Side-chain swaps in a minibinder for the acyltransferase YncA

The target was L-amino acid N-acyltransferase YncA from Marininema.

Target sequence: MIIRKATIDDTSNIAKVQVESWRSTYSGFIPADYLDSLSLSEKEALWHKVISANKSSTYVVEIPSHQVIGFVNGGPEQTGAFPYSHELYAIYILKEYQQQGLGIRLFQELAKDGIHSFVVWVLAQNPSREFYKYLGGRKIATEMVTIGGVNLEEVAYGITLTKMK

Starting minibinder: MKTAEMRIGKKRYKFVSENDILDVYVDGKKAPNSYEMSIPNVVMDLIDLRPYVIKEYFPELWD

Here is the predicted structure of the unmutated complex.
């Protein structure tokens, strides 16, 4: 498996991974009709804008067949609400490739070059929040969101990294 | 009609979608523009790309 920086040629594959991962991850606590209404073409357009703007960093993991099976995106923390310089905006790995250490490898690529701190927001019911705790994340905030008529809790984790050489 | 509501930074955003037209409220005040987009995509993007999505799709509402 190869981890590399994304290009605009990866836009469709990143969108597919995101939509598929949302449906598999949030099934059972975000309403199914809400998840079924996700638009692949809208996600392709969003990721094209994100990658083209080059104001964040995006990495993909691909298998030898050149299929993209996961990605990470992150950049500056833009609200100023926390003493953390960066934010992990998204990380997804297709379910069949999970629990193989790929999440850590993707996060390490994002965190290289002296970046020392990240905030990540995650729905409290998302079992993947355990990944952020494993990275040494500490709960720094909670908020409520309303999605599809359902009130859900979000948790922010602050992750402080040891300096890398 | 679908709605979603969340706080981002210091502001509370409410999204109201009907017939693929999205209205946005910031701290209870309706923004003047309407948008052609699906609320599930907006909300899920805000889960993943939180302030970037506001700056990209609703730049007049950010500060």
């Amino acid at each position: 498996m190869i981890i590399r920086k994304a290009t605009i040629d990866d836009t469709s594959n990143i969108a597919k991974v995101q939509v598929e991962s949302w449906r598999s991850t949030y099934s059972g606590f975000i309403p199914a009709d809400y998840l079924d209404s996700l638009s692949l073409s809208e996600k392709e357009a969003l990721w094209h804008k994100v990658i083209s703007a080059n104001k964040s960093s995006t990495y993909v993991v691909e298998i030898p067949s050149h299929q993209v099976i996961g990605f990470v995106n992150g950049g500056p923390e833009q609200t100023g609400a926390f003493p953390y310089s960066h934010e992990l905006y998204a990380i997804y790995i297709l379910k069949e490739y999970q629990q193989q250490g790929l999440g850590i490898r993707l996060f390490q690529e994002l965190a290289k070059d002296g970046i020392h701190s990240f905030v990540v927001w995650v729905l409290a019911q998302n079992p993947s929040r355990e990944f952020y705790k494993y990275l040494g994340g500490r709960k720094i905030a909670t908020e409520m969101v309303t999605i599809g008529g359902v009130n859900l809790e979000e948790v922010a984790y602050g992750i402080t990294l040891t300096k890398m050489k | 009609m679908k709605t979603a509501e969340m706080r981002i930074g210091k502001k509370r955003y409410k999204f109201v979608s009907e017939n693929d037209i999205l209205d946005v409220y910031v701290d209870g005040k309706k923004a003047p523009n309407s948008y052609e987009m699906s609320i599930p995509n907006v909300v899920m993007d805000l889960i993943d790309l939180r302030p970037y999505v506001i700056k990209e799709y609703f730049p007049e509402l950010w500060d």

All structures and binding changes were predicted computationally, and none was measured.

1. The first round swapped binder Tyr52 to Phe, Glu56 to Val and Tyr57 to Gln, in and around helix 2. The tyrosines had rested against target Val50 and Leu46, respectively, and Glu56 had formed a salt bridge with Lys49. Predicted binding was far weaker, and the starting design remained the running best. The variant could not be placed reliably, and no single swap could be blamed.

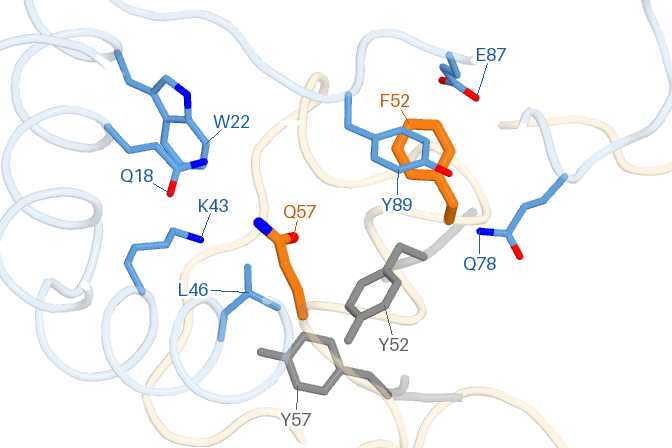
Tyr52 to Phe and Tyr57 to Gln, overlaid on the earlier pose near target Leu46, Gln78 and Tyr89, with old side chains gray, new ones orange and target residues blue. Here and below, any dashes link polar atoms that lie close in one sampled model; some don't hold up in repeat predictions, and the text doesn't count them.

2. Binder Ala4, in strand 1, only grazed target Tyr34 and Thr146. Swapping Ala4 to Val strengthened predicted binding and gave a new running best. Valine reached target Ile147, probably adding hydrophobic contact with a branched side chain well suited to a strand.

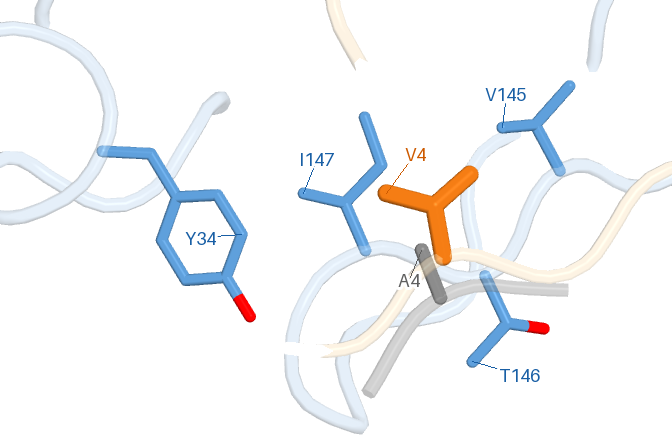
Ala4 to Val, with target Tyr34, Val145, Thr146 and Ile147.

3. Binder Tyr52, which lay against target Val50, was swapped to Asp. Predicted binding became much weaker, and the swap was discarded. No dependable pose emerged, but a short, charged side chain was plausibly a poor substitute for an aromatic ring beside valine.

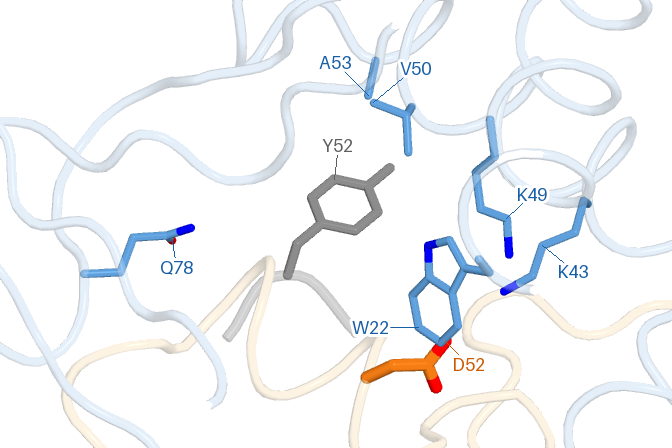
Tyr52 to Asp, overlaid on the earlier pose near target Lys49, Val50 and Ala53.

4. This round swapped Asp48 to Met in binder helix 1, where the aspartate had hydrogen-bonded to target Gln18, Trp22 and Tyr92. The variant was set aside with weaker predicted binding. Methionine touched target Trp22 and Tyr26 but made none of those bonds, suggesting that nonpolar contact could not replace a carboxylate among these hydrogen-bond donors.

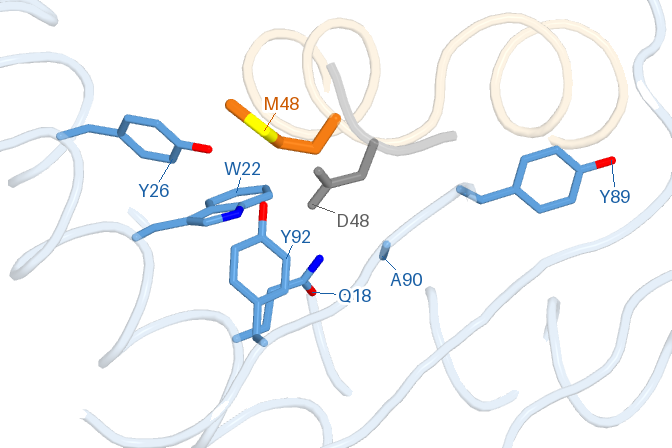
Asp48 to Met, with target Gln18, Trp22, Tyr26 and Tyr92.

5. Binder Pro51, at the start of helix 2 and against target Gln78, was swapped to Ala. Predicted binding was stronger, and the swap joined the running best. Alanine itself only brushed target Gln78 and Thr79, but binder Ile47 gained contact with target Val145, and binder Trp62 with Thr79. Removing the rigid ring may have let the binder settle more closely elsewhere.

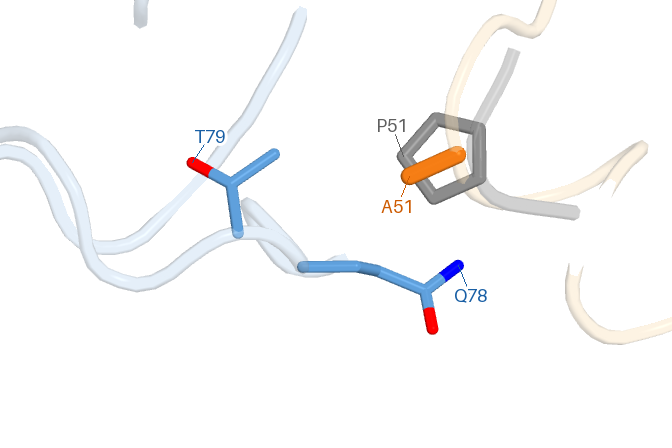
Pro51 to Ala, with target Gln78 and Thr79.

6. In binder strand 1, Arg7 was swapped to Lys at the site of a salt bridge with target Glu143. Predicted binding was essentially unchanged, so arginine stayed. Lysine made the same bridge, as might be expected of another long, positive side chain.

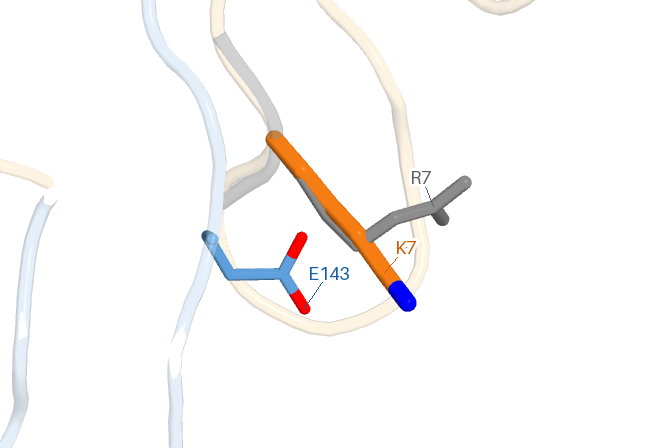
Arg7 to Lys, with target Glu143.

7. Binder Pro40, in helix 1 beside target Tyr34 and Ser37, was swapped to Ala. With predicted binding about level, the running best stood. Alanine met the same partners, so the ring seemed dispensable.

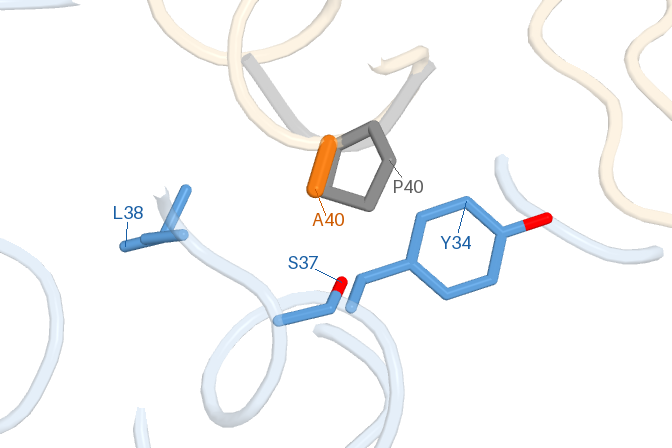
Pro40 to Ala, with target Tyr34, Ser37 and Leu38.

8. The binder next received Glu5 to Lys, Val43 to Tyr and Met44 to Leu. Glu5 had paired backbones with target Thr146, Val43 had touched Trp22, Tyr34 and Ile147, and Met44 had lain among Gln18, Val19, Trp22, Leu38 and Lys43. Predicted binding was far weaker, and all were dropped. Crowding by the tyrosine was one possibility, but without a trustworthy pose or separate swaps the cause remained open.

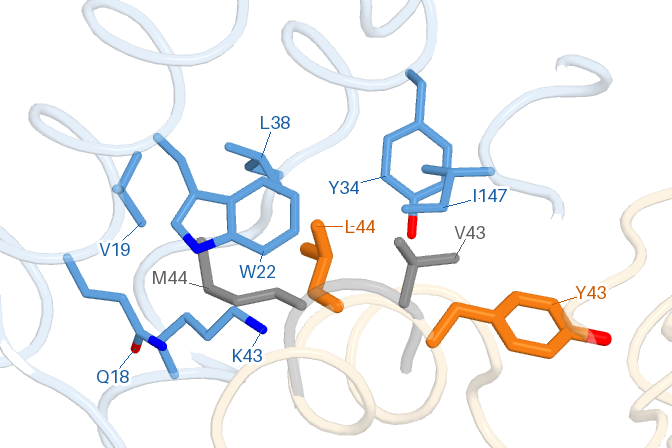
Met44 to Leu and Val43 to Tyr, with target Trp22, Tyr34, Leu38 and Ile147.

9. Binder Arg7, still bridged to target Glu143, was swapped to Asn. Predicted binding hardly moved, and the swap was not kept. Asparagine hydrogen-bonded to Glu143, while binder Lys2 gained a salt bridge to target Asp33. A positive charge at position 7 appeared optional, although that new bridge may have compensated.

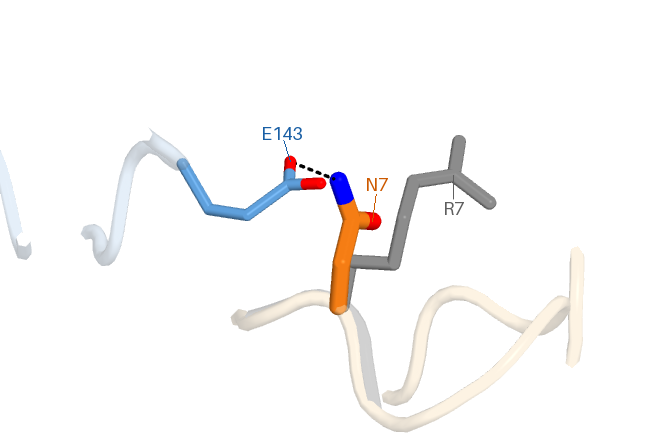
Arg7 to Asn, with target Glu143.

10. This round combined binder Thr3 to Glu, Asp45 to Ala and Ile47 to Leu. The backbone of Thr3 had bonded to target Tyr34 and Gly148, Asp45 had bridged to Lys43 and touched Leu46, and Ile47 had met Trp22 and Val145. Predicted binding was similar, leaving the running best in place. Glu3 kept the backbone bonds and Leu47 the nonpolar contacts, while Ala45 gave up the salt bridge. That bridge seemed expendable, unless the other swaps masked its loss.

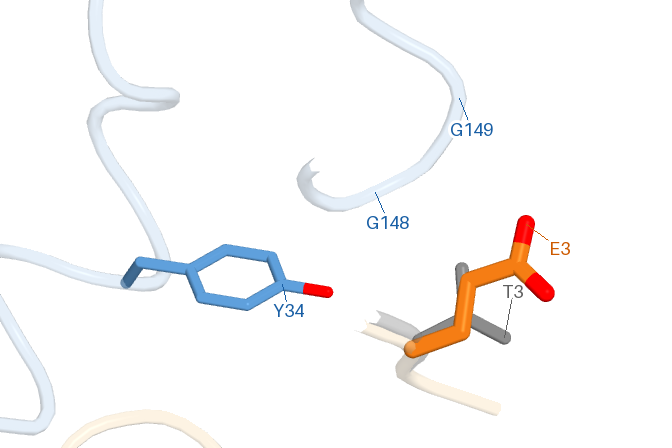
Thr3 to Glu, with target Tyr34, Gly148 and Gly149.

11. Binder Met44, lying among target Gln18, Val19, Trp22, Leu38 and Lys43, was swapped to Phe. Predicted binding weakened, so methionine was retained. The ring met target Tyr34 instead, and binder Thr3 and Pro40 lost their contacts with that tyrosine. The rigid, bulky group probably did not fit and shifted the binder.

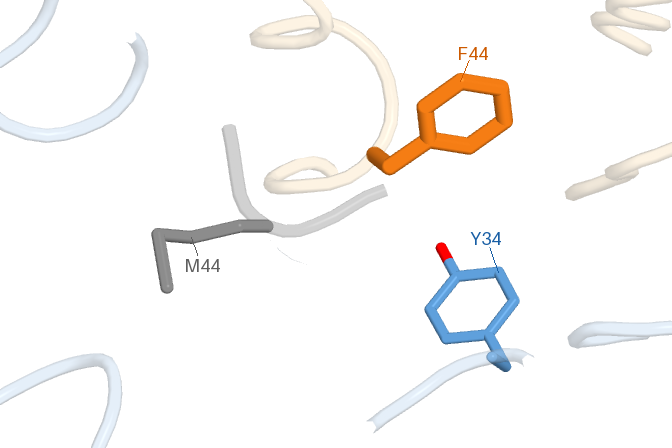
Met44 to Phe beside target Tyr34, with the old binder overlaid on the new pose.

12. Binder Lys2 to Met, Val4 to Ala and Pro40 to Ala were made together. Lys2 had touched target Tyr34 and hydrogen-bonded to Ser37, Val4 by now only skimmed Val145 through Ile147, and Pro40 had adjoined Tyr34 and Ser37. Stronger predicted binding made this the running best, undoing the swap from round 2. Met2 lay against target Asp33 and Tyr34, Ala4 made little contact, and Ala40 kept proline's partners. Methionine may have suited the aromatic surface, but its contribution was never isolated.

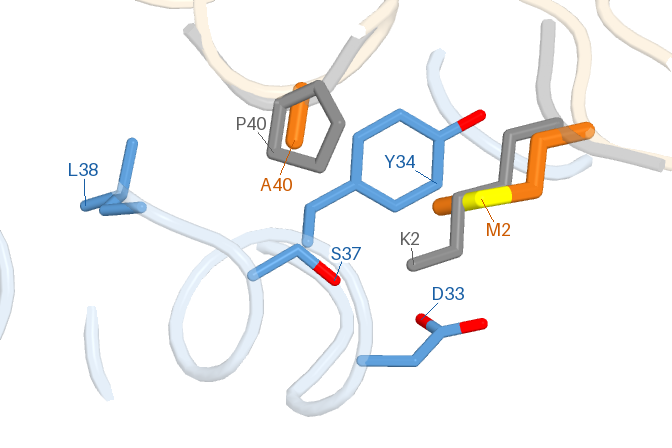
Pro40 to Ala and Lys2 to Met, with target Asp33, Tyr34, Ser37 and Leu38.

13. Binder Ala40, against target Tyr34 and Ser37, was swapped to Ser. There was no appreciable change in predicted binding, and alanine stayed. Serine hydrogen-bonded to target Ser37 and the Tyr34 backbone, but binder Asn41 lost its bond to target Glu42, perhaps cancelling the gain.

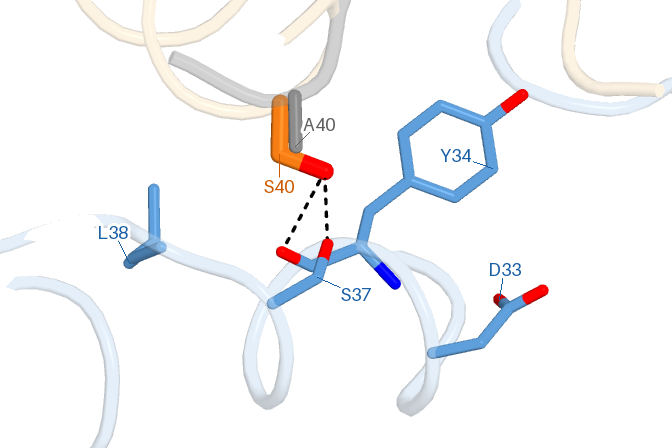
Ala40 to Ser, with target Tyr34, Ser37 and Leu38.

14. Binder Met44, now touching target Trp22, Tyr26, Ile30 and Leu38, was swapped to Ala. Predicted binding grew stronger, and the variant became the running best. Alanine touched only Trp22, while binder Arg12 and Asn41 gained hydrogen bonds to the backbones of target Met144 and Ser37, respectively. Given the result with phenylalanine, the site was probably cramped, and a small side chain let the binder seat better.

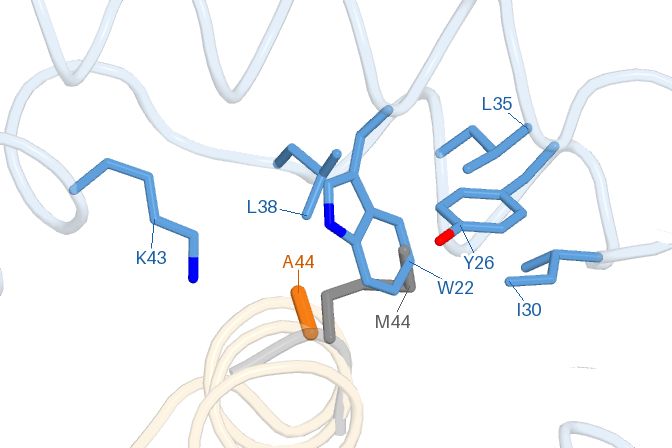
Met44 to Ala, with target Trp22, Tyr26, Ile30 and Leu38.

15. Binder Ala44, resting on target Trp22, was swapped to Arg. The predicted binding was much weaker, and alanine was kept. Arginine hydrogen-bonded to target Ser37 and the Tyr34 backbone but came close to the positive Lys43, and binder Asn41 lost its contacts with target Ser37 and Leu38. Bulk and charge repulsion likely outweighed the new bonds.

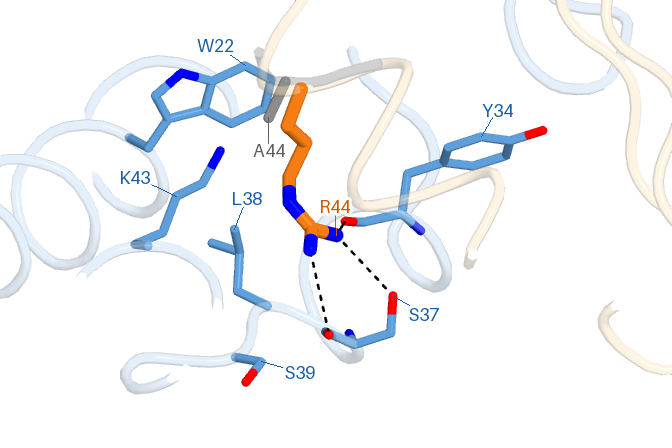
Ala44 to Arg, with target Trp22, Tyr34, Ser37 and Lys43.

16. The binder swaps were Ala40 to Thr, Ala51 to Gly and Glu56 to Lys. Ala40 had touched target Tyr34 and Ser37, Ala51 had met Gln78, and Glu56 had bridged to the binder's own Lys55. Predicted binding turned far weaker, and the set was abandoned. Thr40 kept Tyr34 but lost Ser37, Gly51 scarcely reached Gln78, and Lys56 grazed target Lys49. Glycine may have loosened helix 2, or lysine repelled its positive neighbours, but the effects could not be separated.

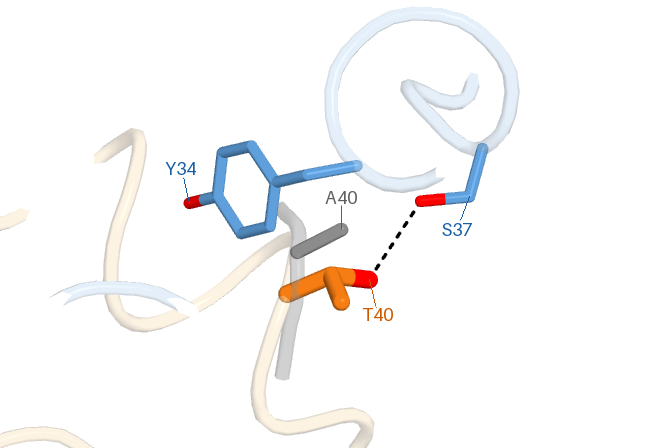
Ala40 to Thr, with target Tyr34 and Ser37.

17. Binder Gly9, in a loop that just reached target Thr79, was swapped to Gln. Predicted binding held steady, and the running best was unchanged. Glutamine hydrogen-bonded to the Thr79 backbone, but binder Arg12 lost its bond to target Met144, possibly an even trade.

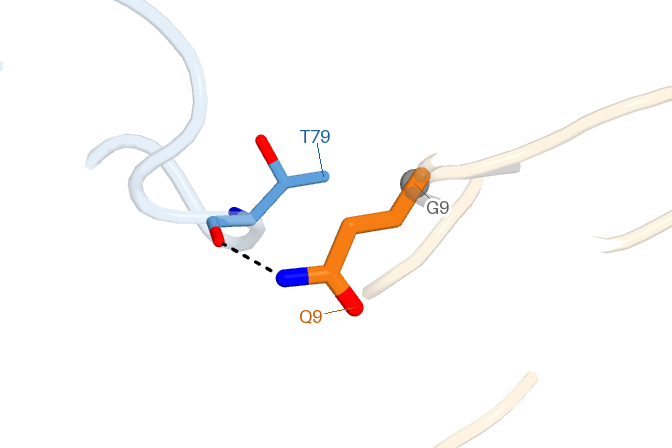
Gly9 to Gln, with target Thr79.

The best design overall came from round 14 and carried Lys2 to Met, Pro40 to Ala, Met44 to Ala and Pro51 to Ala. Its interface was modelled with confidence, and its predicted binding was far stronger than at the start.

Final minibinder: MMTAEMRIGKKRYKFVSENDILDVYVDGKKAPNSYEMSIANVVADLIDLRAYVIKEYFPELWD

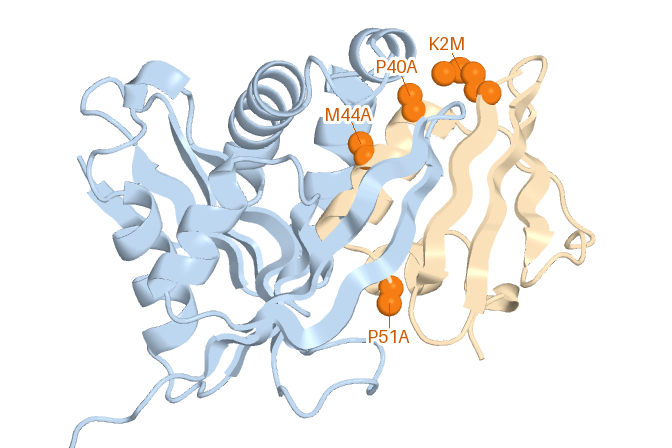
The final complex, with the target pale blue, the binder pale orange and side chains that differ from the start as orange spheres.

For this target, the predictions favored a binder whose first strand paired with target Thr146 and Gly148 through the backbone at positions 5 and 3, with Met2 beside target Tyr34. In helix 1, they favored Asp48 as a hydrogen-bond acceptor for target Gln18, Trp22 and Tyr92, and a small residue at position 44 against Trp22. Binder Asn41 and Leu49, never varied, supplied polar contacts around target Ser39 and nonpolar ones with Leu46, Trp47 and Tyr89, respectively. In helix 2, alanine was preferred to proline at position 51, and Tyr52 appeared worth keeping against target Val50. Position 7 tolerated a positive or neutral polar partner for target Glu143, and position 40 accepted proline, alanine or serine. The predictions disfavored bulk or positive charge at 44, a nonpolar replacement at 48 and aspartate at 52, and added hydrogen bonds did not by themselves strengthen predicted binding.